User: The target is 5-(aminomethyl)-3-furanmethanol phosphate kinase from Methanosarcinales, possibly just one domain of it.

Target sequence: MTDTPRAVIKLGGSLKDCASPLIRQIDDRARQKGISVLIVPGGGVFADTVRTFQQVSGTGEDAAHWMAVLAMEQYAYYLADKSGCPLTTTLEPQEPGVTILLPYRLLQQDDSGLAHSWDVTSDTISAWVARHTGARLVKATDVDGIYLDGSLVSRIHASDLLDMEETCVDRGLPRLLLQHGMDCLIVNGRYPERVLAAMEGDVNSGTQIIGENKL

Starting 64-residue minibinder: MTEEEKEEILDEAEEMMDVIVDNPEVTDEEFAMFEAQWDAVVDAVGKPDRYPRRGLWRRRRARR

Co-folded model of the target and the binder:
Amino acid sequence: MTDTPRAVIKLGGSLKDCASPLIRQIDDRARQKGISVLIVPGGGVFADTVRTFQQVSGTGEDAAHWMAVLAMEQYAYYLADKSGCPLTTTLEPQEPGVTILLPYRLLQQDDSGLAHSWDVTSDTISAWVARHTGARLVKATDVDGIYLDGSLVSRIHASDLLDMEETCVDRGLPRLLLQHGMDCLIVNGRYPERVLAAMEGDVNSGTQIIGENKL
Amino acid sequence: MTEEEKEEILDEAEEMMDVIVDNPEVTDEEFAMFEAQWDAVVDAVGKPDRYPRRGLWRRRRARR
């Protein structure tokens, strides 16, 4: 463990309307607690449109992947502008507080272990970043967590999540978590207190996806 | 998709272009890629440019 605790928070595009105050609260608390937080942006409107555009134009999966990563980068510029938090193109340790990742240049240099498919989006990319930084992984989204048979669950194993058809995460995320024995906490980012608790290590404010092998 | 939803998409896309047009850290090469993504959004949504006017950030960028 480094001297500075690290968290990766994937900020979903669906949180755009509350993102600025959320990021500022994260930044304030991270500075107070001595936590280095790296925000991985979602893809937002451009990533959603690239998905639709590929279906119409027949764009190859590799090209569509990089267009979606570029959409994440554009959303990062938006988030930095509205929050006042700095951007970075590297995974190097940062001072406590929020820094927002520009993923395009980083991943073009080295994205070992990431498939170029629609199974791999910002969720999987955020887990890849967390693995390479040793950070705690939190996904801030617009639902309370994962639902199984209509009920919100507090814990789910990544292997069980792979058996589900539609969830609030991409399919690459549970695969990467399982492969590396990593966890991810999913919280509703419309409740800032849940995100703040999650980055500090609380696992009770949403759904914890467990990547460690069952005993 | 409703007409309101299409307009919200186009407004959001324009807002994102507005943020990067004057950002000195965005190179001309990067901007061209973002510009292509803007064009893809406009094409996919199918909304004419006639009203309200969109893409005025192109004029701002050209003045740099």

Where is the site?

Expert: It is a mostly helical surface of the target, including F46, L70, Q74, Y77 and Y78, with K16 on a loop. Two binder helices lie against it. Every structure and binding outcome here comes from prediction, with nothing measured.

User: What does the binder mutation E15L do?

Expert: E15, in the first helix, forms a salt bridge with target K16 and a hydrogen bond with Y78. The mutant ranks worse than the start, which remains the incumbent. It has no reliable pose, perhaps because leucine can form neither bond.

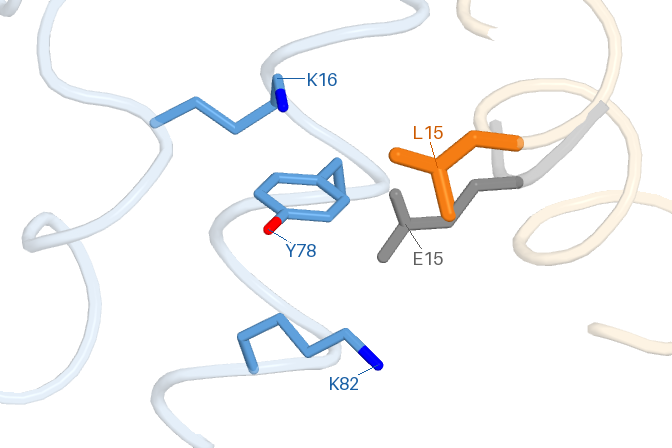
E15L is shown near target K16, Y78 and K82, with the old side chain gray, the new one orange and target residues blue. Only one of the repeated predictions is pictured each time, with dashes for its possible hydrogen bonds; the text goes by what most predictions agree on, which may be fewer bonds.

User: What about E15K, E25H and F34H together?

Expert: E15 pairs with target K16, loop residue E25 grazes target Y77 and L87, and F34 in the second helix rests on target L70, Q74 and Y77. Predicted binding is greatly reduced, and the binder's placement is uncertain. Lysine may repel K16, and histidine is less hydrophobic than phenylalanine, but neither effect is isolated.

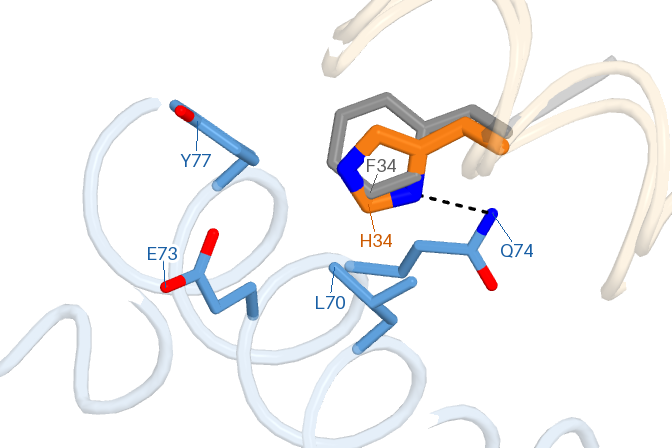
F34H is shown with target L70, E73, Q74 and Y77.

User: And A13L, M16L and F34L?

Expert: In the first helix, A13 touches target F46 and M16 nestles among target K16, F46, Q74, Y75 and Y78, while F34 covers its neighboring patch. This mutant ranks far worse, without a dependable pose. Branched leucines may fit these spaces poorly, though any of the three could be responsible.

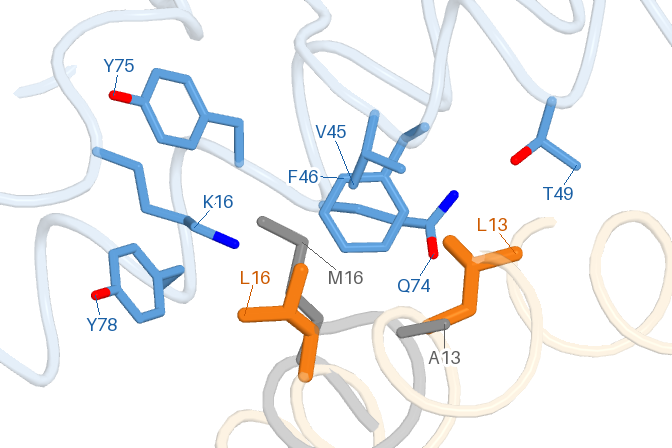
M16L and A13L appear near target K16, V45, F46, Q74, Y75 and Y78.

User: How do E15H, M17P and E25V fare?

Expert: E15 bridges to target K16, while M17 only brushes target Q74 and E25 skims target Y77 and L87. Predicted binding is sharply reduced, and no convincing arrangement emerges. Proline may disrupt the first helix, compounding the loss of glutamate's charge.

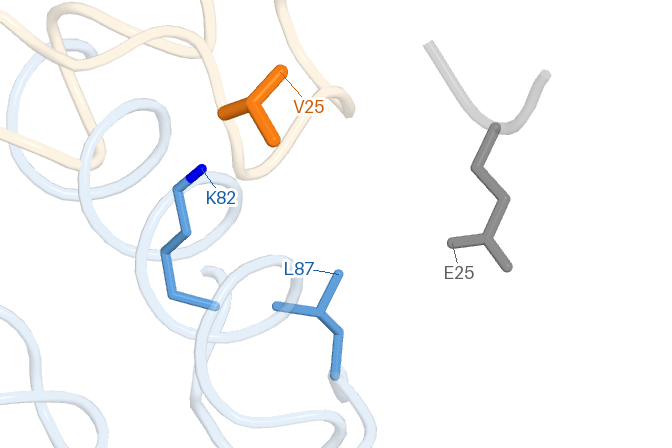
E25V is laid onto the earlier design's pose, with target K82 and L87.

User: What happens with Q37N?

Expert: Q37, in the second helix, lies against target F46 and L70. The mutant ranks better and becomes the incumbent. N37 keeps the F46 contact and hydrogen-bonds to the backbone of target M67, suggesting that the shorter amide fits better. Binder M17 also gains contact with target F46, and binder F34 with target E73.

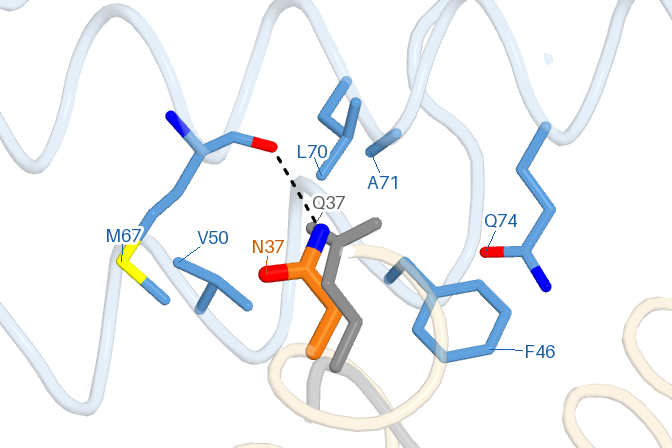
Q37N is shown with target F46, M67, L70 and Q74.

User: What does F34I do to that design?

Expert: F34 now touches target L70, E73, Q74 and Y77. With isoleucine, the design ranks far worse and cannot be placed reliably. A beta-branched side chain probably cannot cover this surface as a flat ring does.

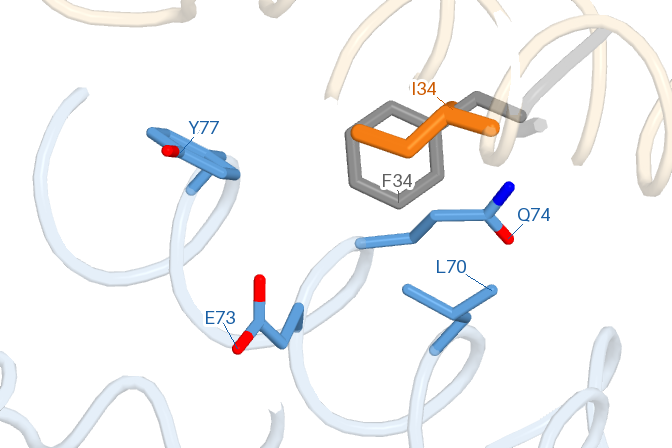
F34I appears beside target L70, E73, Q74 and Y77.

User: And F34L alone?

Expert: It replaces the same ring against the same target residues. Predicted binding is greatly reduced, with no trustworthy pose. Leucine suits helices well, so the likelier problem is lost aromatic shape.

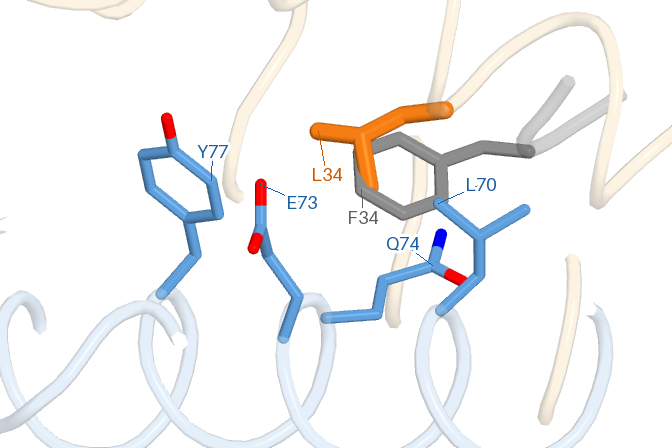
Target L70, E73, Q74 and Y77 are drawn around F34L.

User: What about V41T?

Expert: V41, in the second helix, sits against target F46 and T49. Predicted binding is improved, and the mutation is kept. Threonine, similar in shape, retains both contacts and adds a hydrogen bond to T49, a plausible source of the gain. Binder W38 also picks up target F46, and binder A44 reaches target T52.

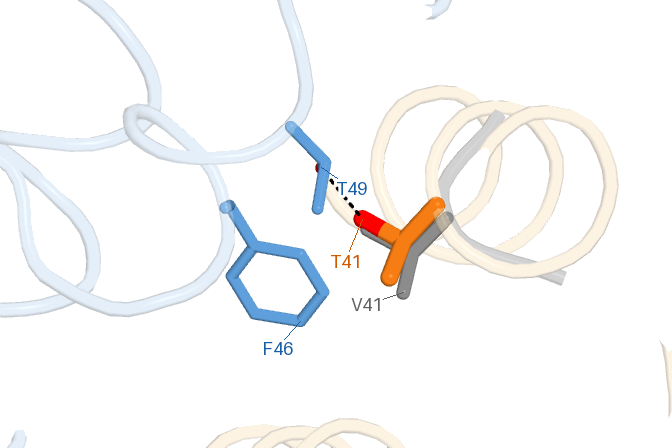
V41T is shown with target F46 and T49.

User: How about M17Y, F34M and A44L?

Expert: M17 touches target F46, F34 occupies its usual patch, and A44 in the second helix meets target T52 and F53. The combination ranks far worse, leaving the pose unresolved. Losing the ring is a likely cause, but added bulk at the other positions could contribute.

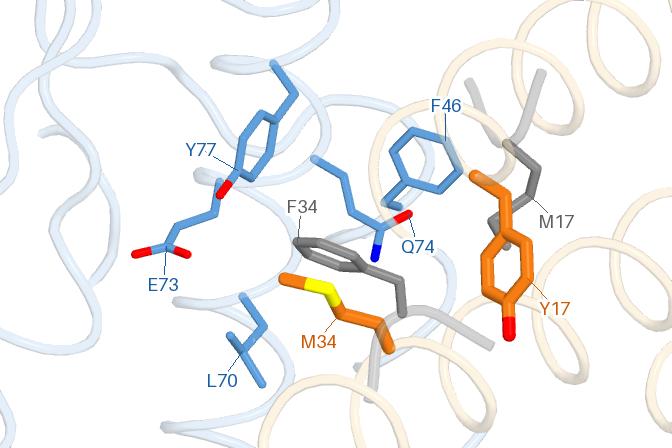
F34M and M17Y appear with target F46, L70, E73, Q74 and Y77.

User: What does A44D do?

Expert: A44 sets its methyl group against target T52 and F53. Predicted binding is reduced. Aspartate keeps only T52, binder N37 loses its bond to target M67, and binder W38 and T41 leave target F46. A larger, charged group here may nudge the helix out of place.

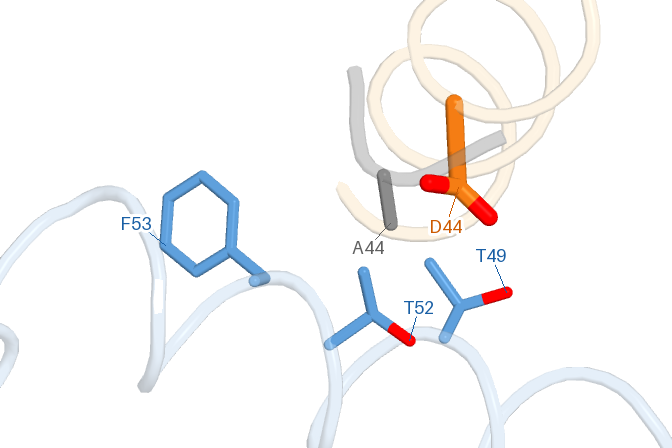
A44D is shown near target T49, T52 and F53.

User: What about F34L with T41 present?

Expert: F34 still lies across target L70, E73, Q74 and Y77. The mutant ranks far worse and lacks a credible pose. The added hydrogen bond apparently cannot make up for the ring.

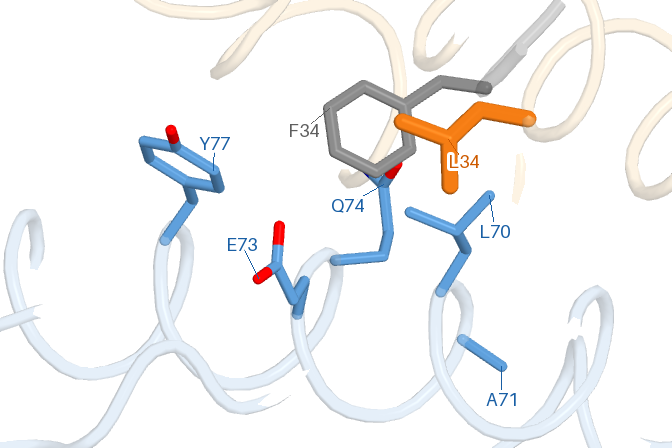
F34L appears with target L70, A71, E73, Q74 and Y77.

User: And N23A?

Expert: N23, in the loop between the helices, has only glancing contact with target Y77. This mutant ranks better and takes over as incumbent. Alanine also just grazes Y77, so local contacts do not explain the gain. Binder N37 and the F34 backbone gain hydrogen bonds to target Q74, which may reflect a favorable shift. Meanwhile, binder M16 trades target Q74 for V45, and binder E30 loses a hydrogen bond to target Y77.

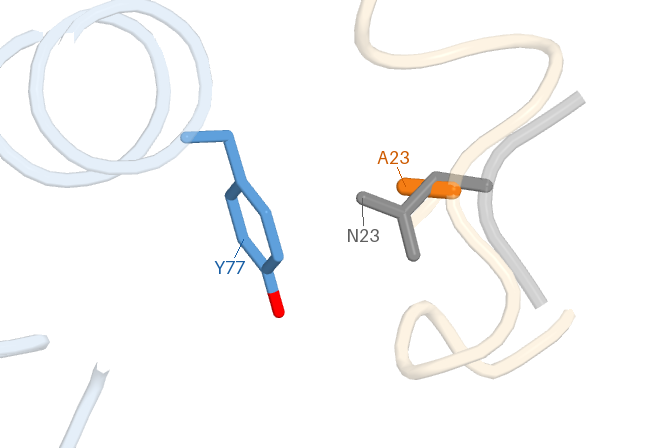
N23A is shown beside target Y77.

User: How does E12D fare?

Expert: E12, in the first helix, leans on target K16 and V45. Predicted binding is greatly reduced. Aspartate keeps both contacts and even adds a salt bridge to K16, so the contacts leave this result unexplained.

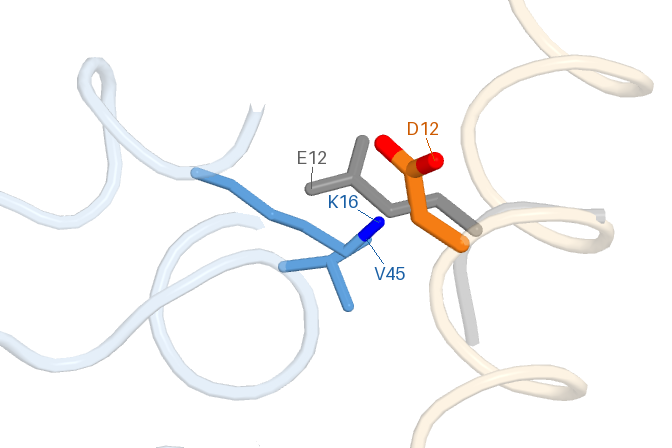
E12D appears with target K16 and V45.

User: What about E25G, E30R and Y51R?

Expert: E25 now rests on target Y77. E30, in the second helix, pairs with target R105 but sits near the like-charged target E73, and loop residue Y51 has no consistent contact. Predicted binding is improved, and all three mutations carry forward. R30 forms a salt bridge with E73 and touches target Y104, although it lies near positive R105. G25 hardly reaches Y77, and R51 finds no lasting partner. The charge reversal is a plausible cause, but no mutant isolates it.

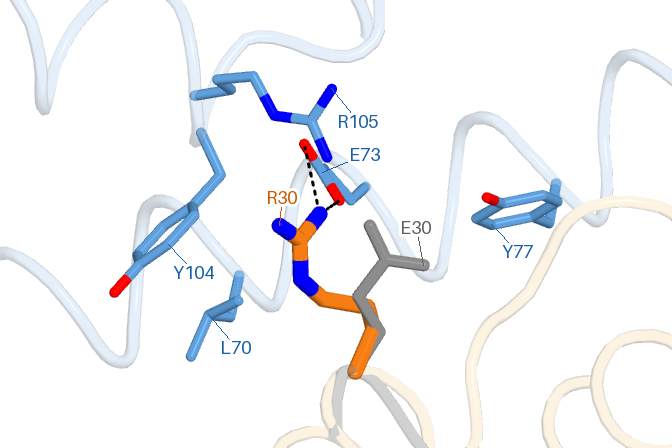
E30R is shown with target L70, E73, Y77, Y104 and R105.

User: And A13I, R30Y and D43L?

Expert: A13 fits against target V45 and F46, R30 pairs with target E73, and D43 in the second helix touches target F53. The mutant ranks far worse. I13 keeps only F46, Y30 hydrogen-bonds to target E73 and Y77, and L43 stays on F53. Binder M16 and M17 lose target F46, and binder F34 loses its backbone bond. Crowding at position 13 or the missing salt bridge may be responsible.

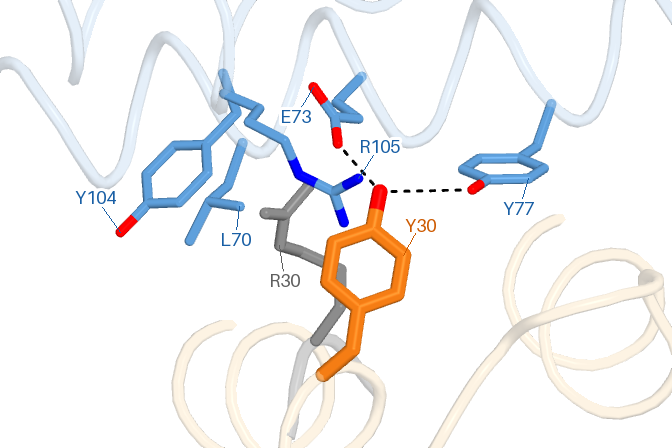
R30Y appears among target L70, E73, Y77, Y104 and R105.

User: What happens with A40D?

Expert: A40, in the second helix, sits against target F53. Predicted binding is sharply reduced. Aspartate leaves F53 and only brushes target M67, while contacts disappear as far away as binder E15 and A23. A carboxylate probably suits this aromatic surface poorly.

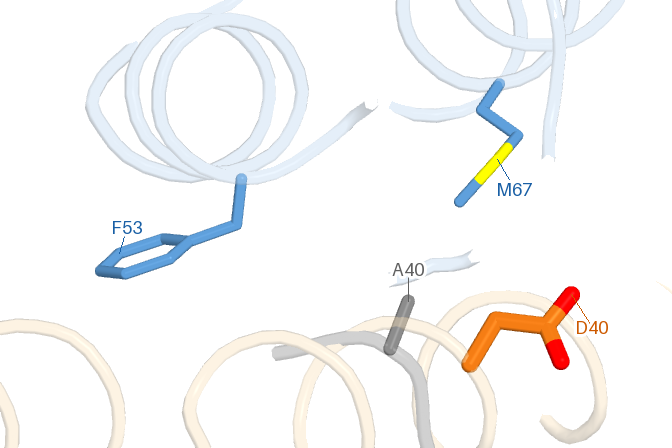
A40D is shown with target F53 and M67.

User: How about E15A, F34Y and D43K?

Expert: E15 engages target K16 and Y78, F34 covers target L70, E73, Q74 and Y77, and D43 meets target F53. Predicted binding is essentially unchanged, so the incumbent stays. A15 loses the salt bridge, Y34 preserves the ring's contacts and adds a hydrogen bond to E73, and K43 still touches F53. Tyrosine seems tolerated and E15 dispensable in this combination, though gains and losses may cancel.

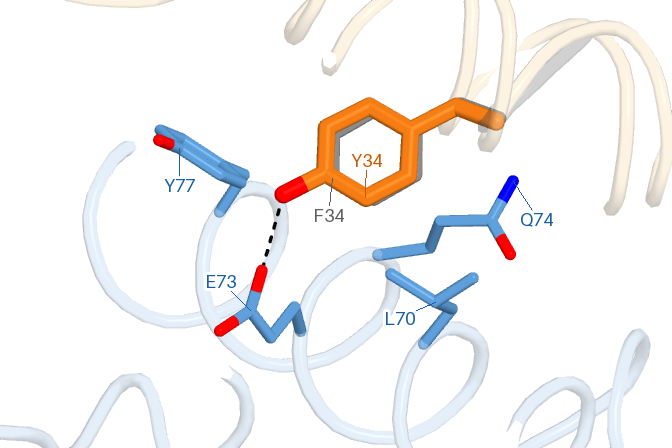
F34Y appears with target L70, E73, Q74 and Y77.

User: Which design is best overall?

Expert: The one carrying N23A, E25G, E30R, Q37N, V41T and Y51R ranks far better than the start and has a confidently predicted interface.

Final sequence: MTEEEKEEILDEAEEMMDVIVDAPGVTDERFAMFEANWDATVDAVGKPDRRPRRGLWRRRRARR

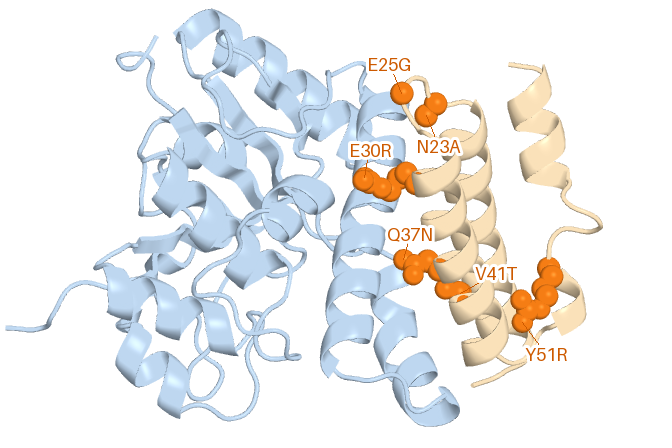
The whole final complex shows the target in pale blue and the binder in pale orange, with side chains that differ from the start as orange spheres.

User: What does this target want from a binder?

Expert: The predictions favor a six-membered aromatic ring at binder position 34, lying across target L70, E73, Q74 and Y77. They also favor short polar side chains along that helix: asparagine at 37 for target Q74 and the M67 backbone, and threonine at 41 for target T49. Alanines suit positions 40 and 44 beside target F53, and loop position 23. Arginine at 30, facing target E73, has support only as part of a combination.

In the first helix, the favored design keeps E12, a small A13, E15 and a flexible M16 against target K16, V45, F46 and Y78, although positions 13 and 16 never change alone.

The predictions argue against aliphatic replacements at 34, leucine at 15, and aspartate at 12, 40 or 44. Proline within the first helix is probably best avoided too.